# Side-chain replacements in a minibinder for a DUF6036 protein

The target is a DUF6036 domain-containing protein from Roseobacteraceae.

Target sequence: MRRAEVAHIVRAAKAITSEREFVLIGSQAAHLSIENLPPEMLQSGELDIYPLRHPDLADLLDGAIGEGSSFHATRGYYAQGVGPETAKLPEGWKDRAIRVSTPPMDGAVAIAPEIHDLCASKAVANRPKDREYIEAAITAKIVEPMILNKRIGQVEGVDADVLDVVRGWLSSFA

Starting binder: QPPADFSEEDLEAALAHFAKAVERIKKSGSKKAKKYFTAEYLFLMRQARGNEKLRREFRQHYEQVINQ

Structure prediction before any mutation:
Amino acid sequence: MRRAEVAHIVRAAKAITSEREFVLIGSQAAHLSIENLPPEMLQSGELDIYPLRHPDLADLLDGAIGEGSSFHATRGYYAQGVGPETAKLPEGWKDRAIRVSTPPMDGAVAIAPEIHDLCASKAVANRPKDREYIEAAITAKIVEPMILNKRIGQVEGVDADVLDVVRGWLSSFA
Amino acid sequence: QPPADFSEEDLEAALAHFAKAVERIKKSGSKKAKKYFTAEYLFLMRQARGNEKLRREFRQHYEQVINQ
């Protein structure tokens, strides 16, 4: 996705839910903090989003502008309604979060985890696409492996076996 | 006032897509599918603000679902 498409979804989310503040997670949330993303970080047409104060309203976003909607068919990108539990973010992520409100957002505010917190949540999810995303971010100097490793240790509720696998993989970038 | 995101061309494409869903939802639509269709309808009606022809066409299709 492109930054303008992220802003479009955020504006639409405000119109649909009457909420003002939205948390973005997943691969395309990086547009809030990083201006020039490498191609491997741009591959998705999905923006994972929920209203900060009323996360249960994310279901309306699935209906109105989600996958398979007329919005998706017309624009080629879409919202995926998610919740606070969808991403396992590091402790303290809210204090580091990026808040953006631009004219295209029409008074809405987008909130995304700082890039190392975002990548930590993806690292513990540990899907092949998450590893490709993180590798591209490291190669582009967007993410520093040592900082990422520290943030992964701040994610609560991660199985020790998962943590060992992820940290073993990260050591390969040293 | 919020600016319209959809051009008239975008709205016409959306109308064609929206209309195709009517028969599927009438025949086999769950309560969840109808809720999603309603959320989509309300969004499209907002995007079509100022275009009464397109708003009438969206409404006619939507009413086929809710009036069965």
């Amino acid at each position: 996705m492109r930054r303008a498409e992220v802003a479009h979804i955020v504006r639409a989310a405000k119109a649909i839910t009457s909420e003002r503040e939205f948390v973005l997670i997943g691969s395309q949330a990086a547009h809030l903090s990083i201006e020039n993303l490498p191609p491997e970080m741009l591959q998705s047409g999905e923006l994972d989003i929920y209203p900060l104060r009323h996360p249960d309203l994310a279901d309306l976003l699935d209906g109105a502008i989600g996958e398979g909607s007329s919005f998706h068919a017309t624009r080629g990108y879409y919202a995926q309604g998610v919740g606070p539990e969808t991403a396992k973010l590091p402790e303290g992520w809210k204090d580091r979060a990026i808040r953006v409100s631009t004219p295209p957002m029409d008074g809405a505010v987008a909130i995304a985890p700082e890039i190392h917190d975002l990548c930590a949540s993806k690292a513990v999810a540990n899907r092949p696409k998450d590893r490709e995303y993180i590798e591209a971010a490291i190669t582009a100097k967007i993410v520093e492996p040592m900082i990422l490793n520290k943030r992964i240790g701040q994610v609560e509720g991660v199985d020790a076996d998962v943590l060992d696998v992820v940290r073993g993989w990260l050591s390969s970038f040293a | 006032q919020p600016p319209a995101d959809f051009s008239e061309e975008d709205l016409e494409a959306a109308l064609a897509h929206f209309a195709k869903a009517v028969e599927r939802i009438k025949k086999s639509g769950s309560k969840k599918a109808k809720k999603y269709f309603t959320a989509e309808y309300l969004f499209l009606m907002r995007q079509a603000r100022g275009n009464e022809k397109l708003r009438r066409e969206f409404r006619q299709h939507y009413e086929q679902v809710i009036n069965q």

All structures and outcomes here are computed predictions, untested by experiment.

## Glu40Asp

The first candidate tries Glu40Asp, and predicted binding rises over the starting design. In the binder's second helix, Glu40 hydrogen-bonds to the backbone and side chain of target Ser70. Aspartate, one carbon shorter, keeps those bonds and shifts its packing from target Ser69 to Ser70.

The shorter reach may draw the binder closer: its Leu44 now meets target Ser70, and its His17 and Tyr36 gain hydrogen bonds, although its Phe43 loses target Ala12. This candidate becomes the reference, the best design so far.

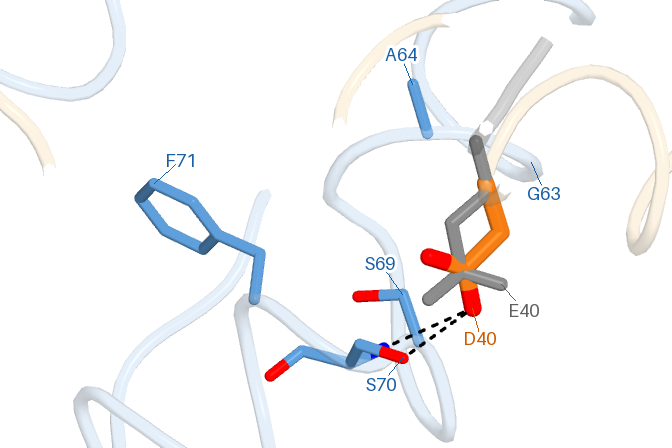
Glu40Asp near target Gly63, Ser69 and Ser70, with the old side chain gray, the new one orange and target residues blue. Throughout, dashed lines are the polar contacts of just the one model drawn; the discussion ignores those that don't recur across predictions.

## Asp5Tyr + Asp10Thr + Ala14Ile + Leu44Arg

When Asp5Tyr + Asp10Thr + Ala14Ile + Leu44Arg is modeled, the complex is greatly destabilized, with no reliable binding arrangement. Binder Asp5 and Asp10 form salt bridges with target Arg11 and Arg75, respectively, which their neutral replacements cannot do. Larger side chains also arrive at positions 14 and 44, beside target Ser70. Lost charge pairing or crowding could be responsible.

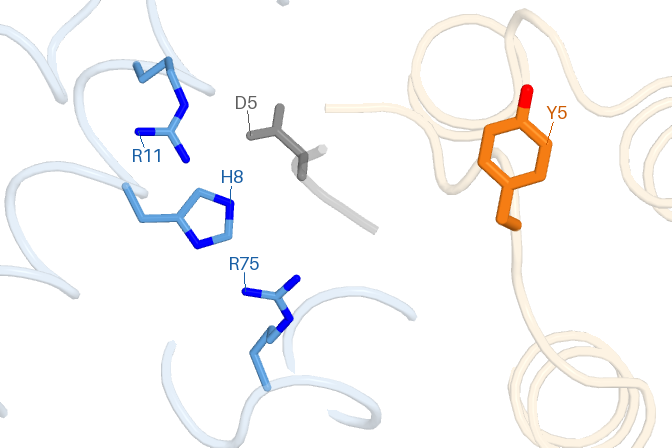
Asp5Tyr, overlaid on the earlier pose, near target His8, Arg11 and Arg75.

## Phe6Ile + Asp10Phe + Phe18Leu + Asp40Glu

Phe6Ile + Asp10Phe + Phe18Leu + Asp40Glu on the binder sends predicted binding far below the reference, and the placement becomes uncertain. The candidate gives up the Phe6 ring lying against target Phe71, Thr74 and Arg75, along with Asp10's salt bridge. It also lengthens the acid at 40, while Phe18 only grazes target Ser70 to begin with. No single replacement can be blamed.

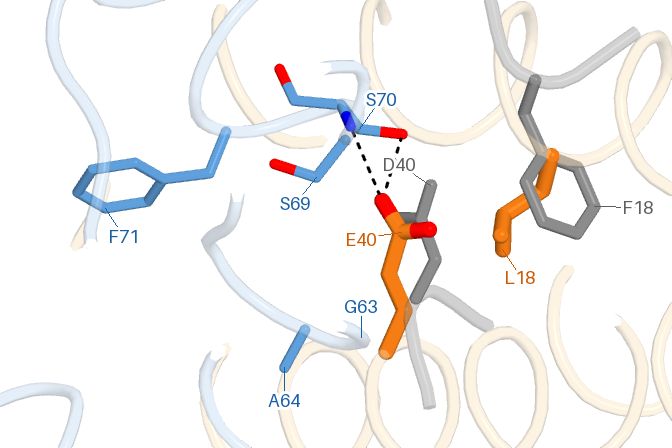
Asp40Glu and Phe18Leu near target Ser69, Ser70 and Phe71.

## Ala14Gln

The Ala14Gln variant is expected to bind much less avidly than the reference. Ala14, in the binder's first helix, just brushes target Ser70 and Thr74. Glutamine packs against both and hydrogen-bonds to Thr74, but binder Phe6 and Asp10 lose Thr74, and Asp5 loses its backbone bond to target Arg75. The longer side chain probably acts as a wedge, so a new hydrogen bond can cost more than it earns.

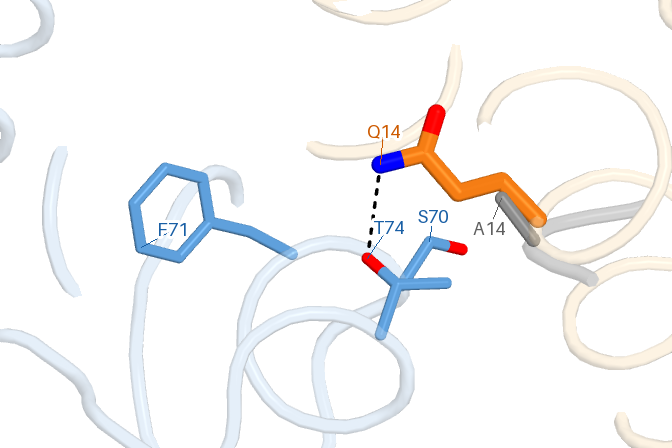
Ala14Gln near target Ser70, Phe71 and Thr74.

## Ala14Val + Phe18Met

With Ala14Val + Phe18Met, the binder appears far weaker in the model and finds no convincing position. Both original residues only skim the target around Ser70. Branched valine may already be too bulky at 14, though losing the Phe18 ring could also unsettle the binder's own fold.

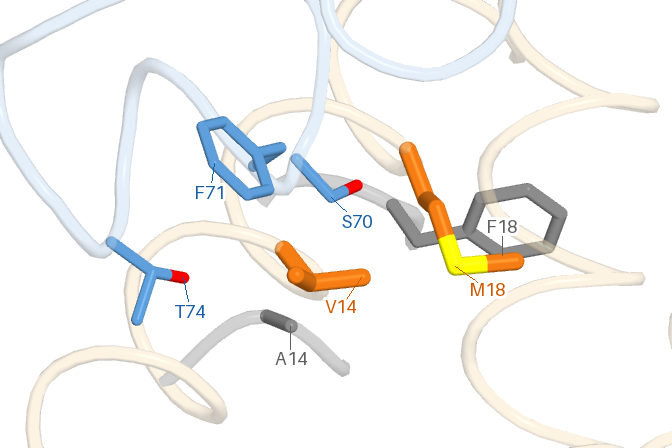
Ala14Val and Phe18Met, overlaid on the earlier pose, near target Ser70, Phe71 and Thr74.

## Pro3Ile + Arg49Gly

For Pro3Ile + Arg49Gly, the computed outcome is strongly positive for binding. Pro3, in the binder's N-terminal loop, has no lasting target contact. Isoleucine packs against target Ala4, Glu5, His8 and Tyr77 and makes a backbone hydrogen bond to Arg11, while binder Phe43 regains target Ala12.

Position 49 stays clear of the target either way. A new hydrophobic anchor at 3 is therefore the likelier explanation, but neither replacement is tested alone. Both enter the reference.

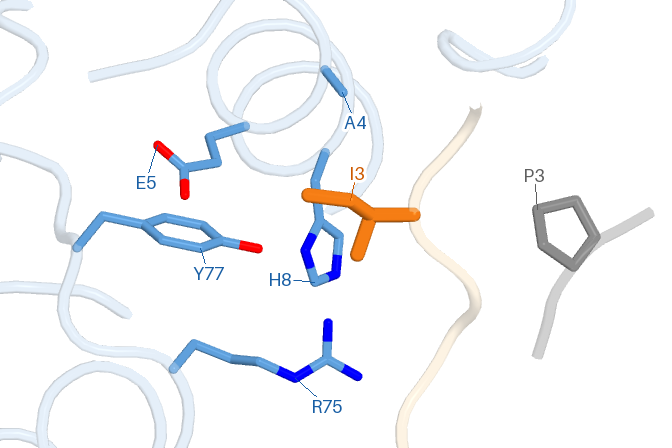
Pro3Ile, with the old binder overlaid on the new pose, near target Ala4, Glu5, His8 and Tyr77.

## Phe6Ile + Asp40Glu

This candidate tries Phe6Ile + Asp40Glu, and modeled binding drops sharply, leaving no dependable pose. Isoleucine lacks the flat ring that covers target Phe71, Thr74 and Arg75, and glutamate undoes the shorter link to Ser70. Since the starting design docks with Glu40, the lost ring is the stronger suspect, perhaps compounded by the longer acid.

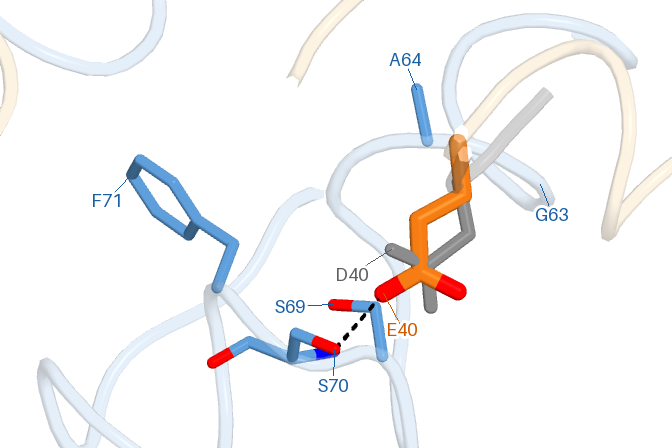
Asp40Glu near target Gly63, Ser69 and Ser70.

## Ile3Phe + Phe6Met + Phe18Val + Arg46Leu

When Ile3Phe + Phe6Met + Phe18Val + Arg46Leu is modeled, the complex is severely destabilized. Phe3 leaves isoleucine's site for target Arg11, Ala12 and Ala15, and Met6 keeps no steady contact. Binder Pro2 also loses target Pro104, suggesting that the whole loop has slipped. Val18, like its predecessor, only grazes target Ser70, and Leu46 makes less contact with target Ala15 than arginine does.

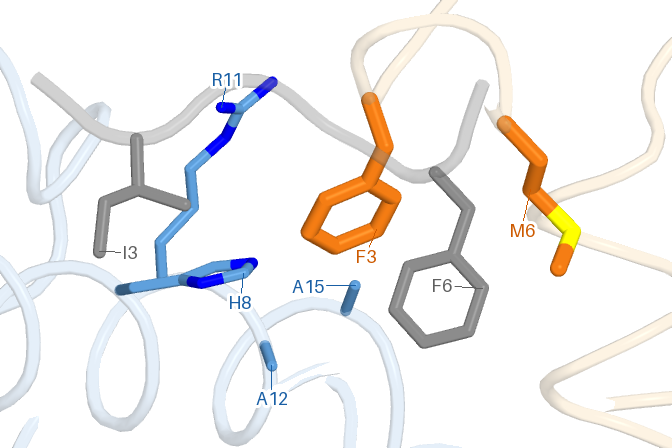
Ile3Phe and Phe6Met, with the old binder overlaid on the new pose, near target His8, Arg11, Ala12 and Ala15.

## Ala39Tyr

Ala39Tyr on the binder leaves predicted binding about level with the reference. Alanine, in the second helix, rests on target Gly63 and Ala64, and tyrosine extends that contact to Asp59 and Leu60. There seems to be room for a ring, but the added contacts do not explain the flat result. The reference keeps alanine for now.

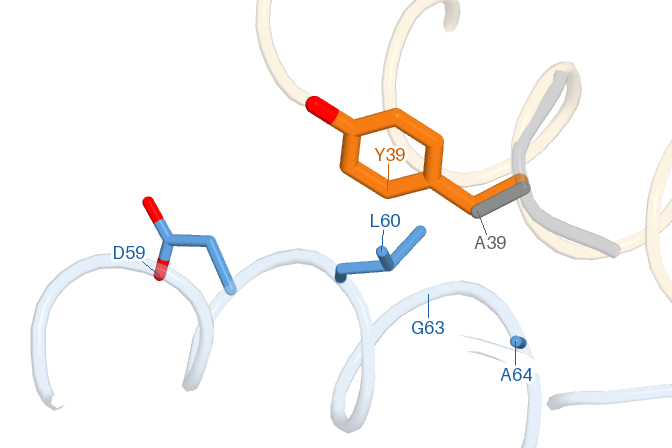
Ala39Tyr near target Asp59, Leu60, Gly63 and Ala64.

## Asp40Trp

The Asp40Trp variant is predicted to bind far less avidly than the reference, with no trustworthy docking. Tryptophan removes the carboxylate that accepts hydrogen bonds from target Ser70 and probably crowds this small polar site.

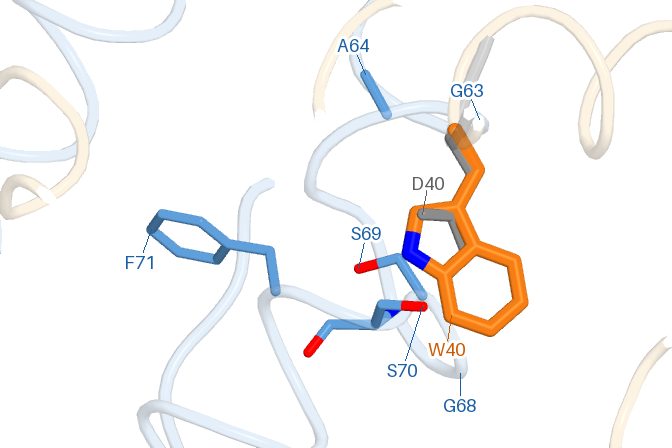
Asp40Trp, overlaid on the earlier pose, near target Gly68, Ser69 and Ser70.

## Phe6Leu + Phe43Gln

With Phe6Leu + Phe43Gln, the binder looks much weaker in the prediction, and its placement is unresolved. Binder Phe43 fills a hydrophobic patch of target Ala12, Ile16, Ala64, Ile65 and Phe71, a poor setting for polar glutamine. Leu6 removes the other ring touching target Phe71, so either replacement could account for the loss.

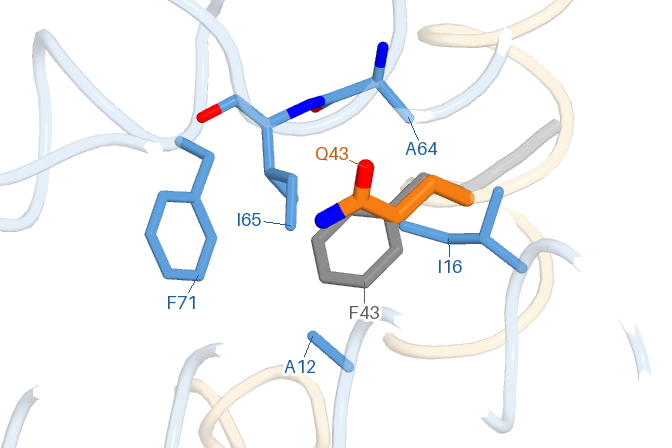
Phe43Gln, overlaid on the earlier pose, near target Ala12, Ile16, Ile65 and Phe71.

## Ile3Ala + Ala4Gly + Phe6Trp + Tyr36His

For Ile3Ala + Ala4Gly + Phe6Trp + Tyr36His, the computed outcome is negative for binding. Binder Ala3 and Gly4 lose steady contact, including the backbone bond from position 4 to target Arg75. Trp6 retains only target Phe71, while His36 trades a hydrogen bond to target Asp62 for one to Asp59. A looser N-terminal loop is the likely cost, though the replacements cannot be separated.

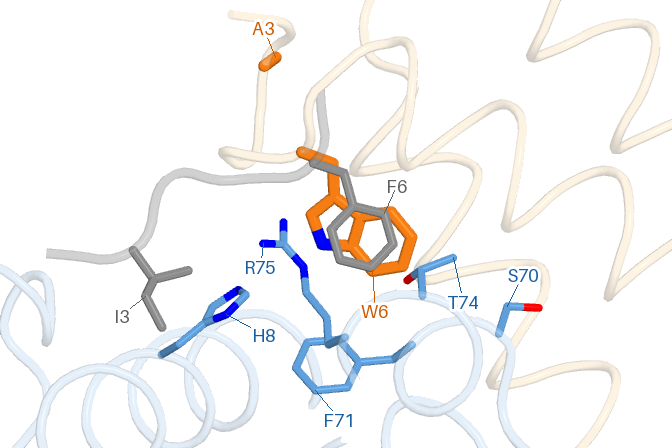
Ile3Ala and Phe6Trp, with the old binder overlaid on the new pose, near target His8, Phe71, Thr74 and Arg75.

## Ala4Pro + Gly29Ala + Ala39Tyr + Arg46Ile

This candidate tries Ala4Pro + Gly29Ala + Ala39Tyr + Arg46Ile, and modeled binding rises. Binder Pro4 keeps the backbone bond to target Arg75 and may stiffen the loop. Ile46 moves its contact from target Ala15 to Ile16, a good hydrophobic match. Tyr39 again reaches target Asp59 and Leu60, and position 29 stays off the interface.

Because Ala39Tyr alone changes little, the gain presumably comes from the others or from the combination. All four join the reference.

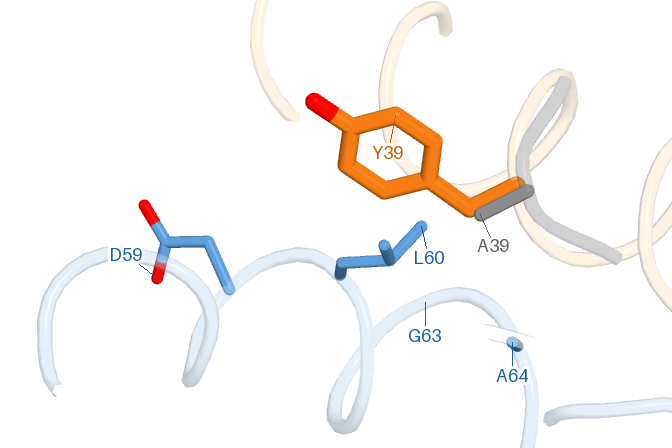
Ala39Tyr near target Asp59, Leu60, Gly63 and Ala64.

## Gln60Lys

When Gln60Lys is modeled, the complex is essentially unaffected. Neither side chain at this position in the binder's third helix holds a target contact, so the added charge apparently finds no partner there. Glutamine stays.

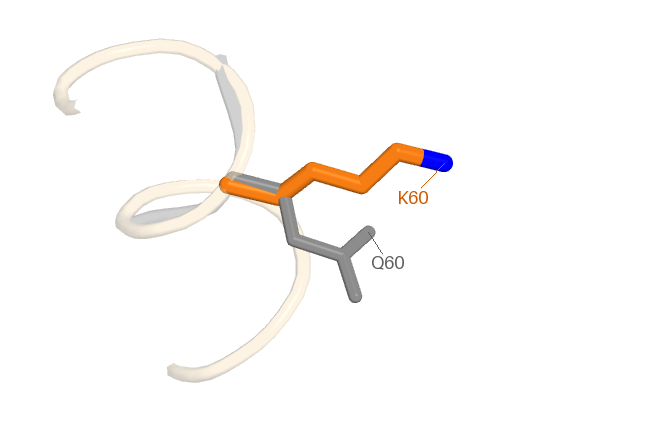
Gln60Lys, with no target residue near enough to draw.

## Asp40Val

Asp40Val on the binder puts predicted binding far below the reference, without a credible pose. Valine is close to aspartate in size, but its side chain cannot hydrogen-bond to target Ser70. Together with the glutamate and tryptophan results, this suggests that the site needs both polarity and short reach.

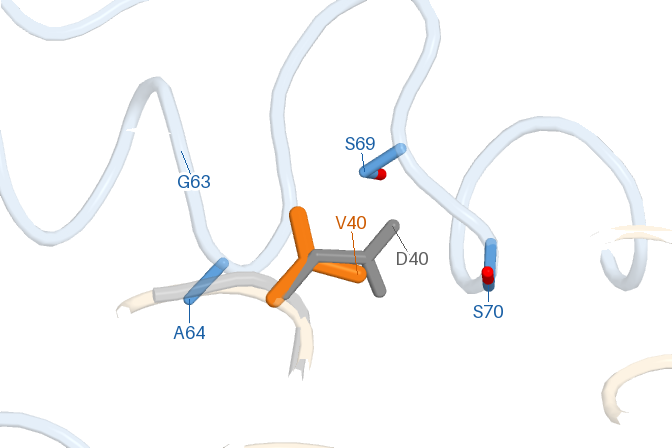
Asp40Val, overlaid on the earlier pose, near target Gly63, Ser69 and Ser70.

## What this target wants from a binder

The best design carries Pro3Ile + Ala4Pro + Gly29Ala + Ala39Tyr + Glu40Asp + Arg46Ile + Arg49Gly. It is predicted to bind far better than the start, through a confidently modeled interface.

Final binder: QPIPDFSEEDLEAALAHFAKAVERIKKSASKKAKKYFTYDYLFLMIQAGGNEKLRREFRQHYEQVINQ

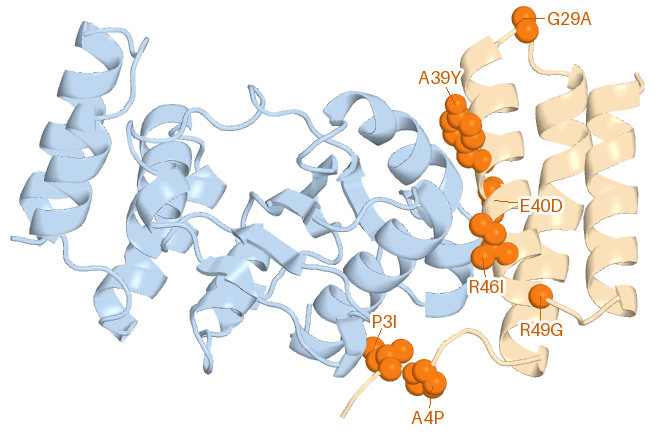
The final complex, with the target pale blue, the binder pale orange and side chains that differ from the start as orange spheres.

The predictions favor a short acid at binder position 40, hydrogen-bonded to target Ser70, and a small residue at 14. They also favor a well-anchored N-terminal loop, with Ile3 against target His8 and Tyr77, and phenylalanines at 6 and 43 meeting target Phe71. Support for those three comes only from combined replacements.

Around this core, the favored design pairs binder Asp5, Asp10 and Lys35 with target Arg11, Arg75 and Asp59, respectively. Binder His17 and Tyr36 add hydrogen bonds, Ile46 meets target Ile16, and position 39 accepts alanine or tyrosine.

The predictions disfavor bulk at 14 and hydrophobic side chains at 40, and every candidate that gives up Phe6, Phe43 or the acids at 5 and 10 fares worse. Extra contacts appear worthwhile only when they leave the existing anchors in place.